# Substitutions in a minibinder against a DUF1871 family protein

A phenylalanine sits in a loop of the target, a DUF1871 family protein from Clostridiaceae, with acidic residues on either side of it in the sequence. The binder is a 92-residue helical miniprotein.

Target sequence: MREILDFNTVKKHIDEWDPIDLLAFCPNDEYDGESRMIVDSFHKENDLGKLIYNIFRESFGESTFRKSLEECNQVAQKIMKSIKDLKYKIR

Starting binder: EEEIDIFNFANPAIRRRFRKAFRSLLSDGESVEEAKEELSERFRDVLLKKMEPGPDPKENERIIRKYMDQFEDFVEDLLEEVEEELEEEEEQ

Predicted starting complex, target first:
């Protein structure tokens, strides 16, 4: 069975978001750990926005990760839309 | 004198990422001084985005120098670990 969230899709959206401004230093894999944790921890009962919020707060701490839950919800919506578009086949 | 929201250099996740960046530059053949300069320029770019510089260039320069000094101290703290790690890898 494949993962519920496609890792490359999650990674694309997280890297584009760059919430800690780390990609100026090591652009290709700076958030891969967090993106993997998102994919591995997500299931149908989770709120993806809250999951993203909690993972980044745990990884970087509240003094470093300053984005709001609302901003994380917006990122989650973009991810879910991309996943939905990827998974649905019409017909 | 306001604190700019920038990296917490005591945070292990932040330290690990900067250590990785430093090692990558050294492994690509840059000298210690070249690698430090490259990281400092990248840090300066991030700092400028976060501080939103004002109209007074002398005040902007003072603020920039304050944070650049903190970053340079942080890089010196990492240097011993990074050089030791690279020397051990070369022996293998």
């Amino acid at each position: 069975m494949r993962e519920i969230l496609d890792f490359n899709t999650v990674k694309k959206h997280i890297d584009e978001w760059d919430p800690i401004d780390l990609l100026a230093f090591c652009p290709n894999d700076e958030y891969d750990g967090e993106s993997r944790m998102i994919v591995d921890s997500f299931h149908k009962e989770n709120d993806l926005g809250k999951l993203i919020y909690n993972i980044f707060r745990e990884s970087f701490g509240e003094s470093t990760f300053r984005k709001s839950l609302e901003e994380c919800n917006q990122v989650a919506q973009k991810i879910m839309k991309s996943i939905k578009d990827l998974k649905y086949k019409i017909r | 004198e306001e604190e700019i929201d920038i990296f917490n250099f005591a945070n292990p996740a932040i330290r690990r990422r900067f250590r990785k960046a430093f090692r990558s530059l050294l492994s690509d053949g840059e000298s210690v001084e070249e690698a430090k300069e490259e990281l400092s320029e990248r840090f300066r770019d991030v700092l400028l985005k976060k501080m939103e510089p004002g109209p007074d260039p002398k005040e902007n320069e003072r603020i920039i120098r304050k944070y650049m000094d903190q970053f340079e101290d942080f890089v010196e703290d990492l240097l011993e670990e990074v050089e030791e790690e690279l020397e051990e890898e070369e022996e293998q």

All structures and changes in binding here come from computation, not experiment. Each trial alters the template, meaning the best design so far. Target residues are labelled as such, and all others belong to the binder.

## Trial 1: F7M and K20R

Q: The starting design has no reliable pose, so its contacts are unknown. What follows from F7M in a loop and K20R in helix 1?

A: A large predicted gain makes this the template. M7 rests on target D21 and F25, while R20 forms salt bridges with target D29 and E30. Flexible methionine may fit the loop better, and arginine's broad charged group can span two acids, but their contributions cannot be separated.

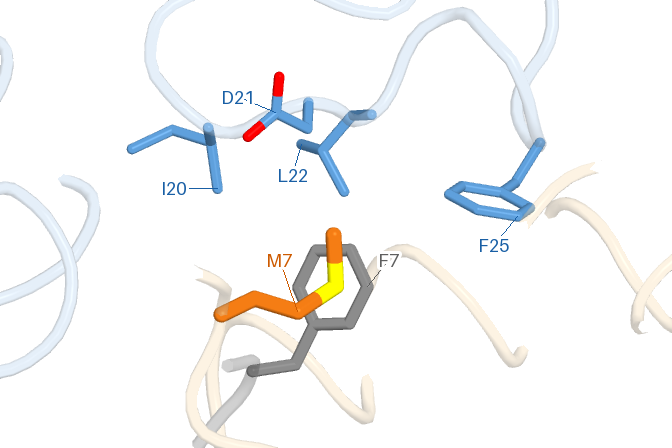
F7M beside target I20, D21, L22 and F25, with the old side chain gray, the new one orange and target residues blue. These views use one predicted model apiece and draw its polar contacts as dashes; a bond that most other predictions lack is treated as absent in the text.

## Trial 2: S31T and I63V

Q: Neither loop residue S31 nor I63 in helix 3 touches the target consistently. How do S31T and I63V fare?

A: Predicted binding is about the same, and the template stays. Both conservative replacements remain off the interface, which probably explains this.

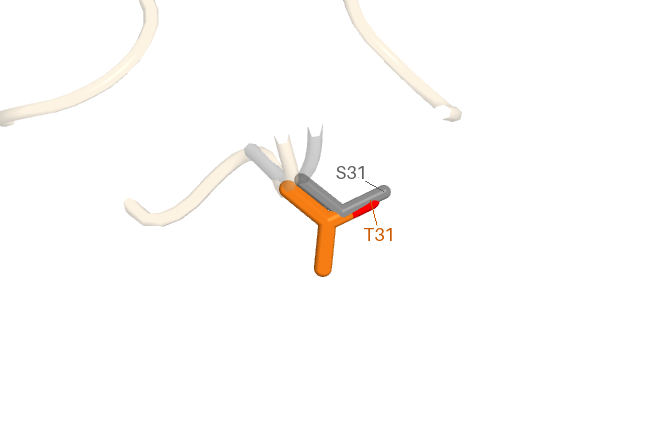
S31T, with no target residue near enough to draw.

## Trial 3: N8D and F43M

Q: Loop residue N8 grazes target S63 and T64, and F43 in helix 2 lies against target F25. What do N8D and F43M do?

A: They bring a large predicted loss. D8 hydrogen-bonds to target S63 and M43 still meets target F25, but F18 leaves target L22. Removing an aromatic ring may loosen the hydrophobic cluster.

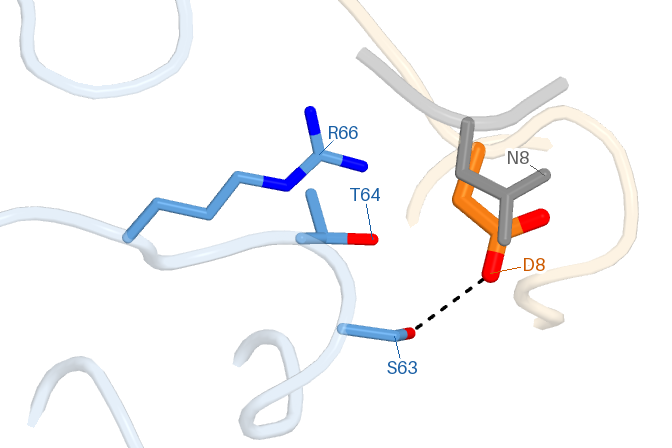
N8D near target S63, T64 and R66.

## Trial 4: I6L and P57V

Q: Loop residue I6 brushes target R66, while P57 begins helix 3, off the interface. What comes of I6L with P57V?

A: The predicted loss is large. Yet L6 makes a backbone hydrogen bond to target R66, M7 reaches target L22, and R42 bonds to the backbone of target F25. These added contacts do not explain the result.

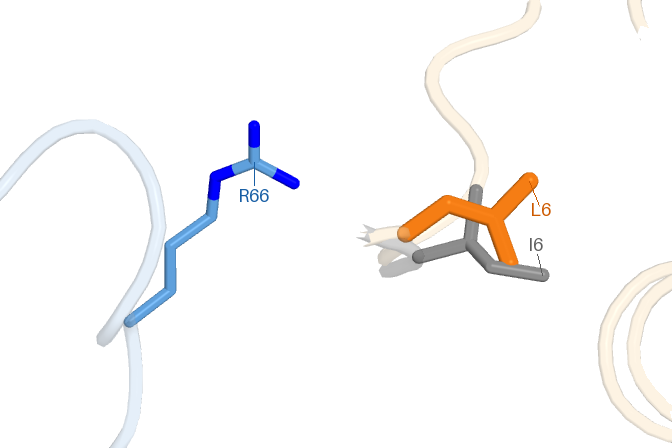
I6L beside target R66.

## Trial 5: E3L and R20Q

Q: Salt bridges join loop residue E3 to target R66, and R20 to target D29 and E30. What is the effect of E3L and R20Q?

A: A large loss is predicted, and no dependable pose remains. Both substitutions remove a charge that complements the target, so either could be responsible.

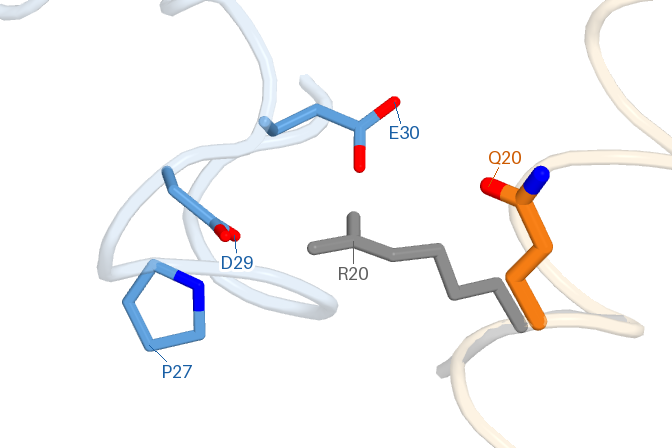
R20Q with target P27, D29 and E30.

## Trial 6: R42N and K50H

Q: In helix 2, R42 bonds to the backbone of target A24 and touches target F25. K50 forms a salt bridge with target D21, close to the like charge of target K67. How do R42N and K50H fare?

A: The pair gives a large predicted loss. N42 keeps the old contacts, while H50 hydrogen-bonds to target D21. Losing the charge at position 50 may be the cost, although K49 picks up a bridge to the same acid.

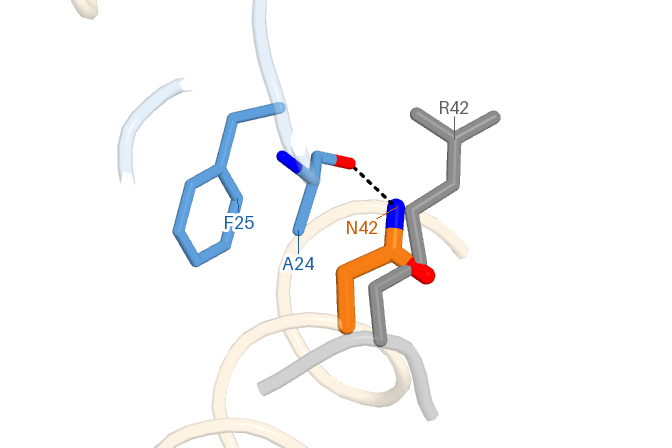
R42N beside target A24 and F25.

## Trial 7: D5H and F18Y

Q: Loop residue D5 touches target R66 and pairs with target K67. F18 in helix 1 nestles against target L22 and F25. What happens with D5H and F18Y?

A: The outcome is a large predicted loss, with no trustworthy pose. Tyrosine's hydroxyl may suit that greasy patch poorly, though the trial does not isolate it.

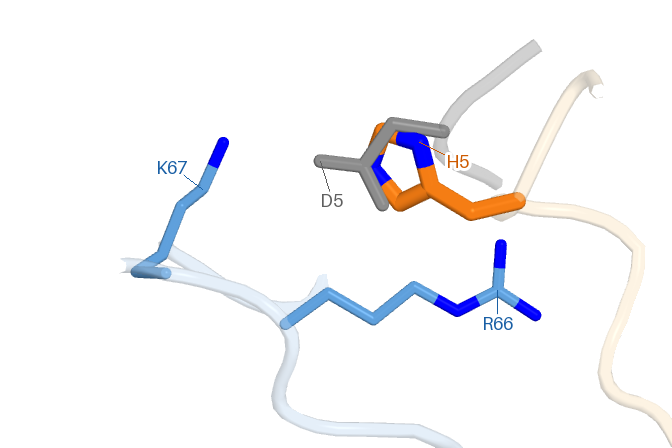
D5H, overlaid on the template's pose, near target R66 and K67.

## Trial 8: N8D and A13K

Q: N8 lightly contacts target S63 and T64, and A13 in helix 1 sits against target F60. What do N8D and A13K yield?

A: They yield a large predicted loss. D8 bonds to target S63, and K13 to the backbone of target S59. However, R17, F18 and R20 lose contacts with target E34, L22 and E30, respectively, suggesting that the long lysine displaces helix 1.

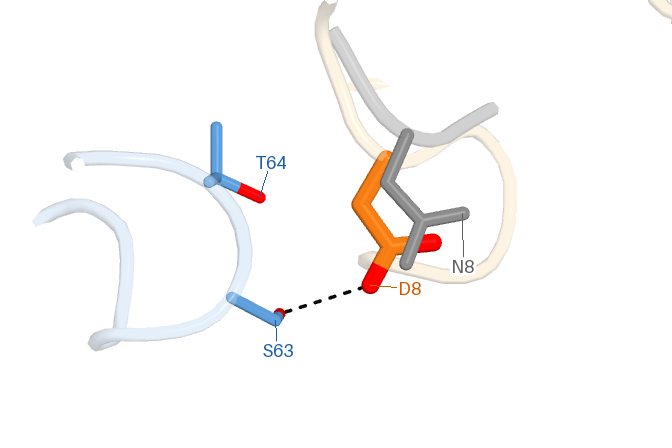
N8D beside target S63 and T64.

## Trial 9: R42N and V46I

Q: Along helix 2, R42 contacts target A24 and F25, and V46 contacts target D21 and F25. What follows from R42N and V46I?

A: Predicted binding suffers a large loss. The pose becomes uncertain, leaving no contacts to explain why.

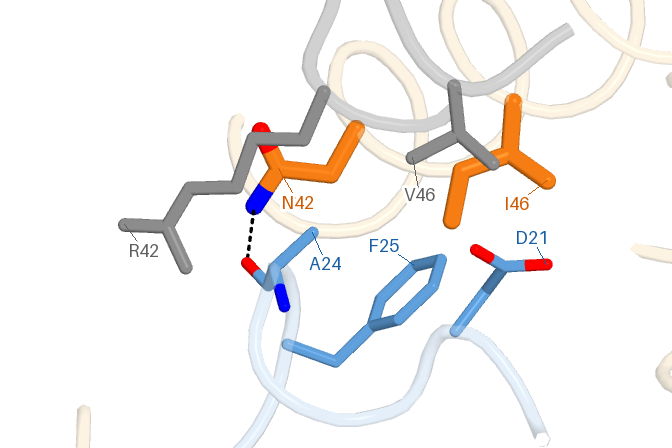
V46I and R42N with target D21, A24 and F25.

## Trial 10: N8D and L39Y

Q: N8 skims target S63 and T64, while L39 in helix 2 leans on target F25. How do N8D and L39Y fare?

A: A gain is predicted, and both enter the template. Y39 keeps the packing against target F25 and adds a hydrogen bond to its backbone, while M7 gains target I20 and L22. D8 still only skims the target, so tyrosine's combination of ring and hydroxyl is the likelier, though unproven, source.

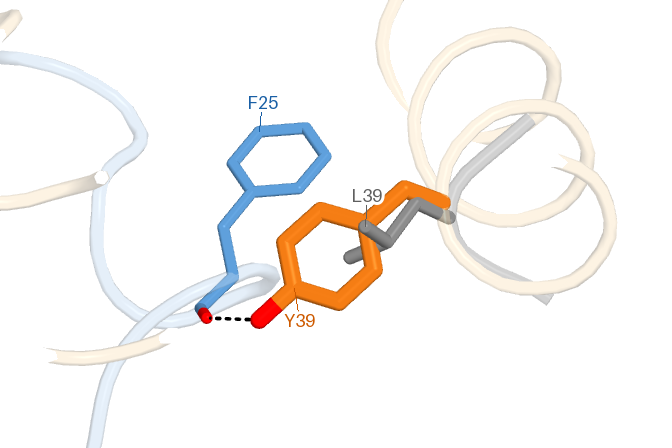
L39Y beside target F25.

## Trial 11: D8S and F18Y

Q: D8 makes marginal contact with target S63 and T64, and F18 rests on target F25. What comes of D8S and F18Y?

A: A large predicted loss follows, without a reliable pose. Both variants carrying F18Y behave this way, which strengthens the suspicion that a hydroxyl fits badly here.

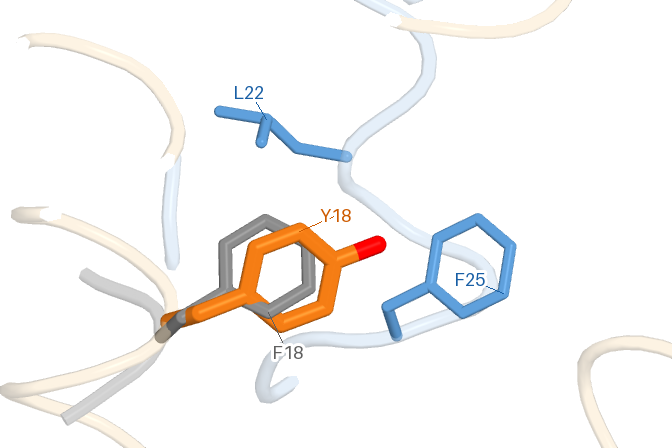
F18Y with target L22 and F25.

## Trial 12: D5H, A13K and K49R

Q: D5 now pairs with target R66, A13 touches target F60, and K49 in helix 2 has no lasting target contact. What do D5H, A13K and K49R do?

A: Together they cause a large predicted loss. H5 bonds to the backbone of target S63, K13 bonds to that of target E58 and S59, and R49 stays free. I6 gains target D21, but M7 loses target I20 and L22, and A21 loses target C26. As in trial 8, lysine at position 13 may disturb packing elsewhere.

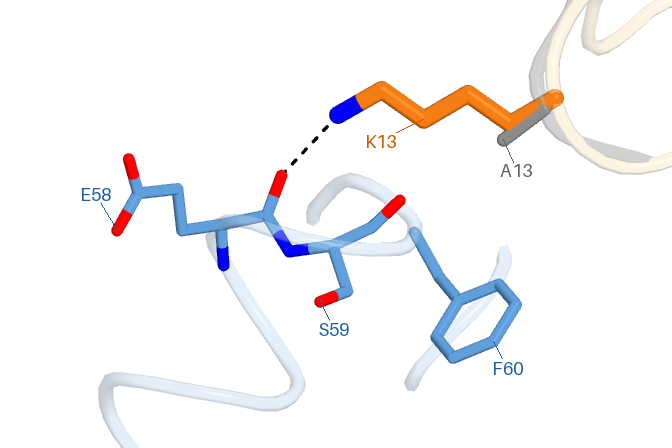
A13K near target E58, S59 and F60.

## Trial 13: V46I and K49R

Q: V46 lies against target D21 and F25, while K49 has no steady partner on the target. What is the effect of V46I and K49R?

A: The result is a predicted gain and a new template. I46 keeps both contacts, R49 just reaches target D21, and D5 settles against target R66. Isoleucine's extra carbon may fill space better, but trial 9 suggests that any benefit depends on its neighbours.

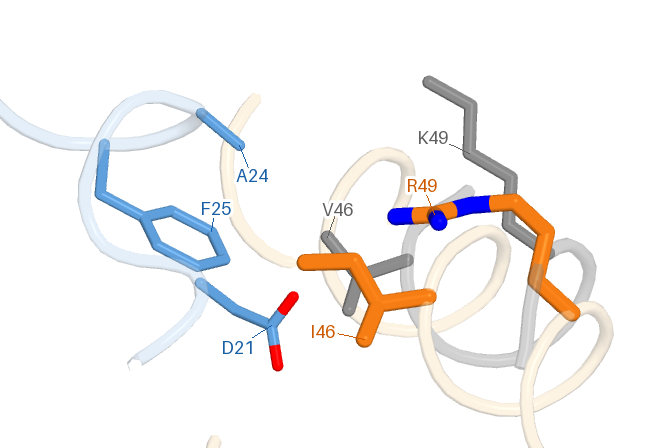
V46I and K49R with target D21, A24 and F25.

## Trial 14: R17N and F43Y

Q: R17 in helix 1 bridges target E30 and E34, bonds to the former's backbone and lies on target F60. F43 touches target F25. How do R17N and F43Y fare?

A: The predicted loss is large, and the pose is no longer dependable. Short, neutral asparagine probably cannot replace arginine's network, though the added hydroxyl at position 43 may also hurt.

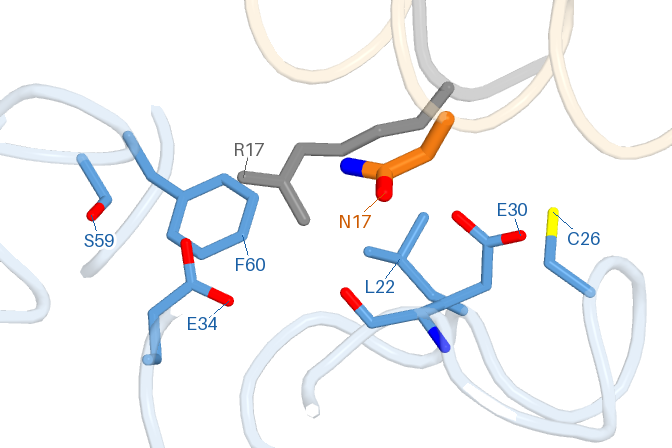
R17N among target E30, E34, S59 and F60.

## Trial 15: D5H and K50H

Q: D5 forms salt bridges with target R66 and K67, and K50 with target D21. What happens with D5H and K50H?

A: A loss is predicted. H5 merely rests on target R66, and H50 hardly reaches target D21. I6 also loses its backbone bond to target R66, and M7 leaves target I20. Both K50H variants lose ground, which points tentatively to that lysine's salt bridge.

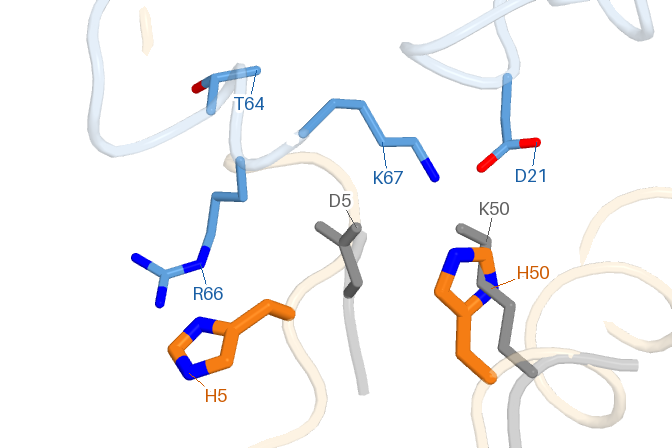
D5H and K50H with target D21, T64, R66 and K67.

## Trial 16: I6L and R17E

Q: I6 makes a backbone hydrogen bond to target R66, and R17 engages target E30, E34 and F60. What do I6L and R17E yield?

A: They produce a large predicted loss and no credible pose. Glutamate is probably repelled by the two target acids, although I6L, also present in trial 4, may share the blame.

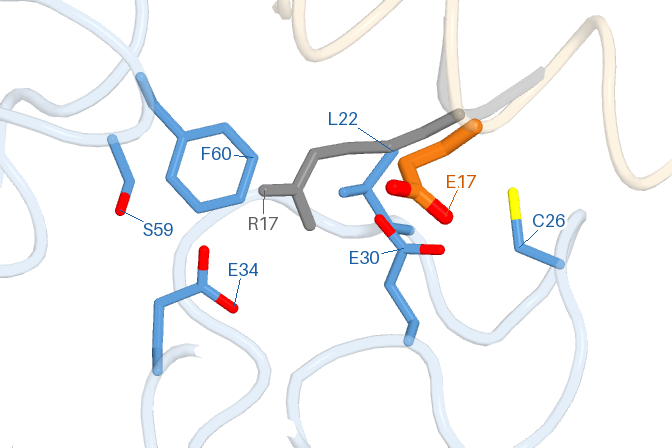
R17E among target E30, E34, S59 and F60.

## Trial 17: D5H, R42N and D56Q

Q: D5 pairs with target R66 and K67, R42 contacts target A24 and F25, and loop residue D56 is off the interface. What follows from D5H, R42N and D56Q?

A: A predicted gain carries all three into the template. H5 touches and hydrogen-bonds to target R66, which gains a salt bridge from E2 and loses its bond with I6. N42 preserves the old contacts, and Q56 makes no steady ones. Removing two acids might suit this acidic site, but the contacts offer no clear cause. D5H and R42N both appear in earlier losses, so those losses may reflect their companions or the surrounding sequence.

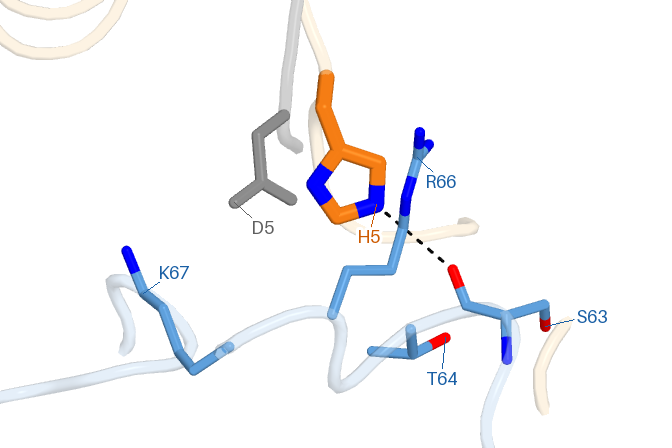
D5H near target S63, T64, R66 and K67.

## The combined substitutions

The best design is that of trial 17, a large predicted gain over the start. It carries D5H, F7M, N8D, K20R, L39Y, R42N, V46I, K49R and D56Q.

Final binder: EEEIHIMDFANPAIRRRFRRAFRSLLSDGESVEEAKEEYSENFRDILLRKMEPGPQPKENERIIRKYMDQFEDFVEDLLEEVEEELEEEEEQ

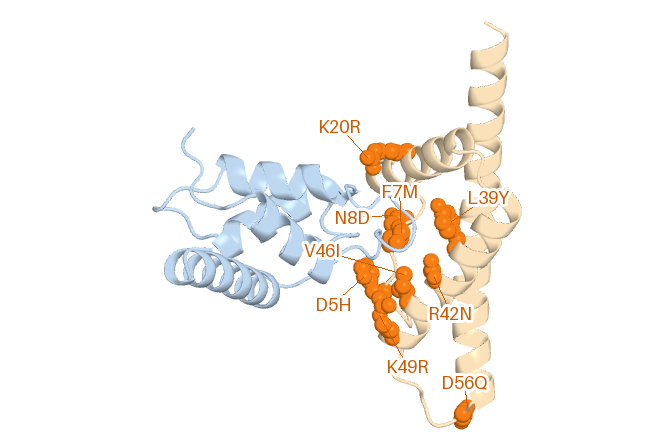
The final complex, with the target pale blue, the binder pale orange and side chains that differ from the start as orange spheres.

## What this target wants

The predictions favor a largely hydrophobic cradle around target F25, built from F18, Y39, F43, I46 and F71. At its rim, Y39 and N42 hydrogen-bond to the target backbone. Flexible M7 covers target I20, D21 and L22, while N11 and I14 meet target F60 and T64.

They also favor positive side chains facing the target's acids: R17 for target E30 and E34, R20 for target D29 and E30, and R49 and K50 for target D21. The binder's N-terminal loop supplies an acid and a hydrogen-bonding partner for target R66.

The predictions disfavor variants that remove the positive charge at 17, 20 or 50, replace phenylalanine at 18 or 43, or put lysine at 13 or leucine at 6. Each warning is an inference, since no substitution is tried alone.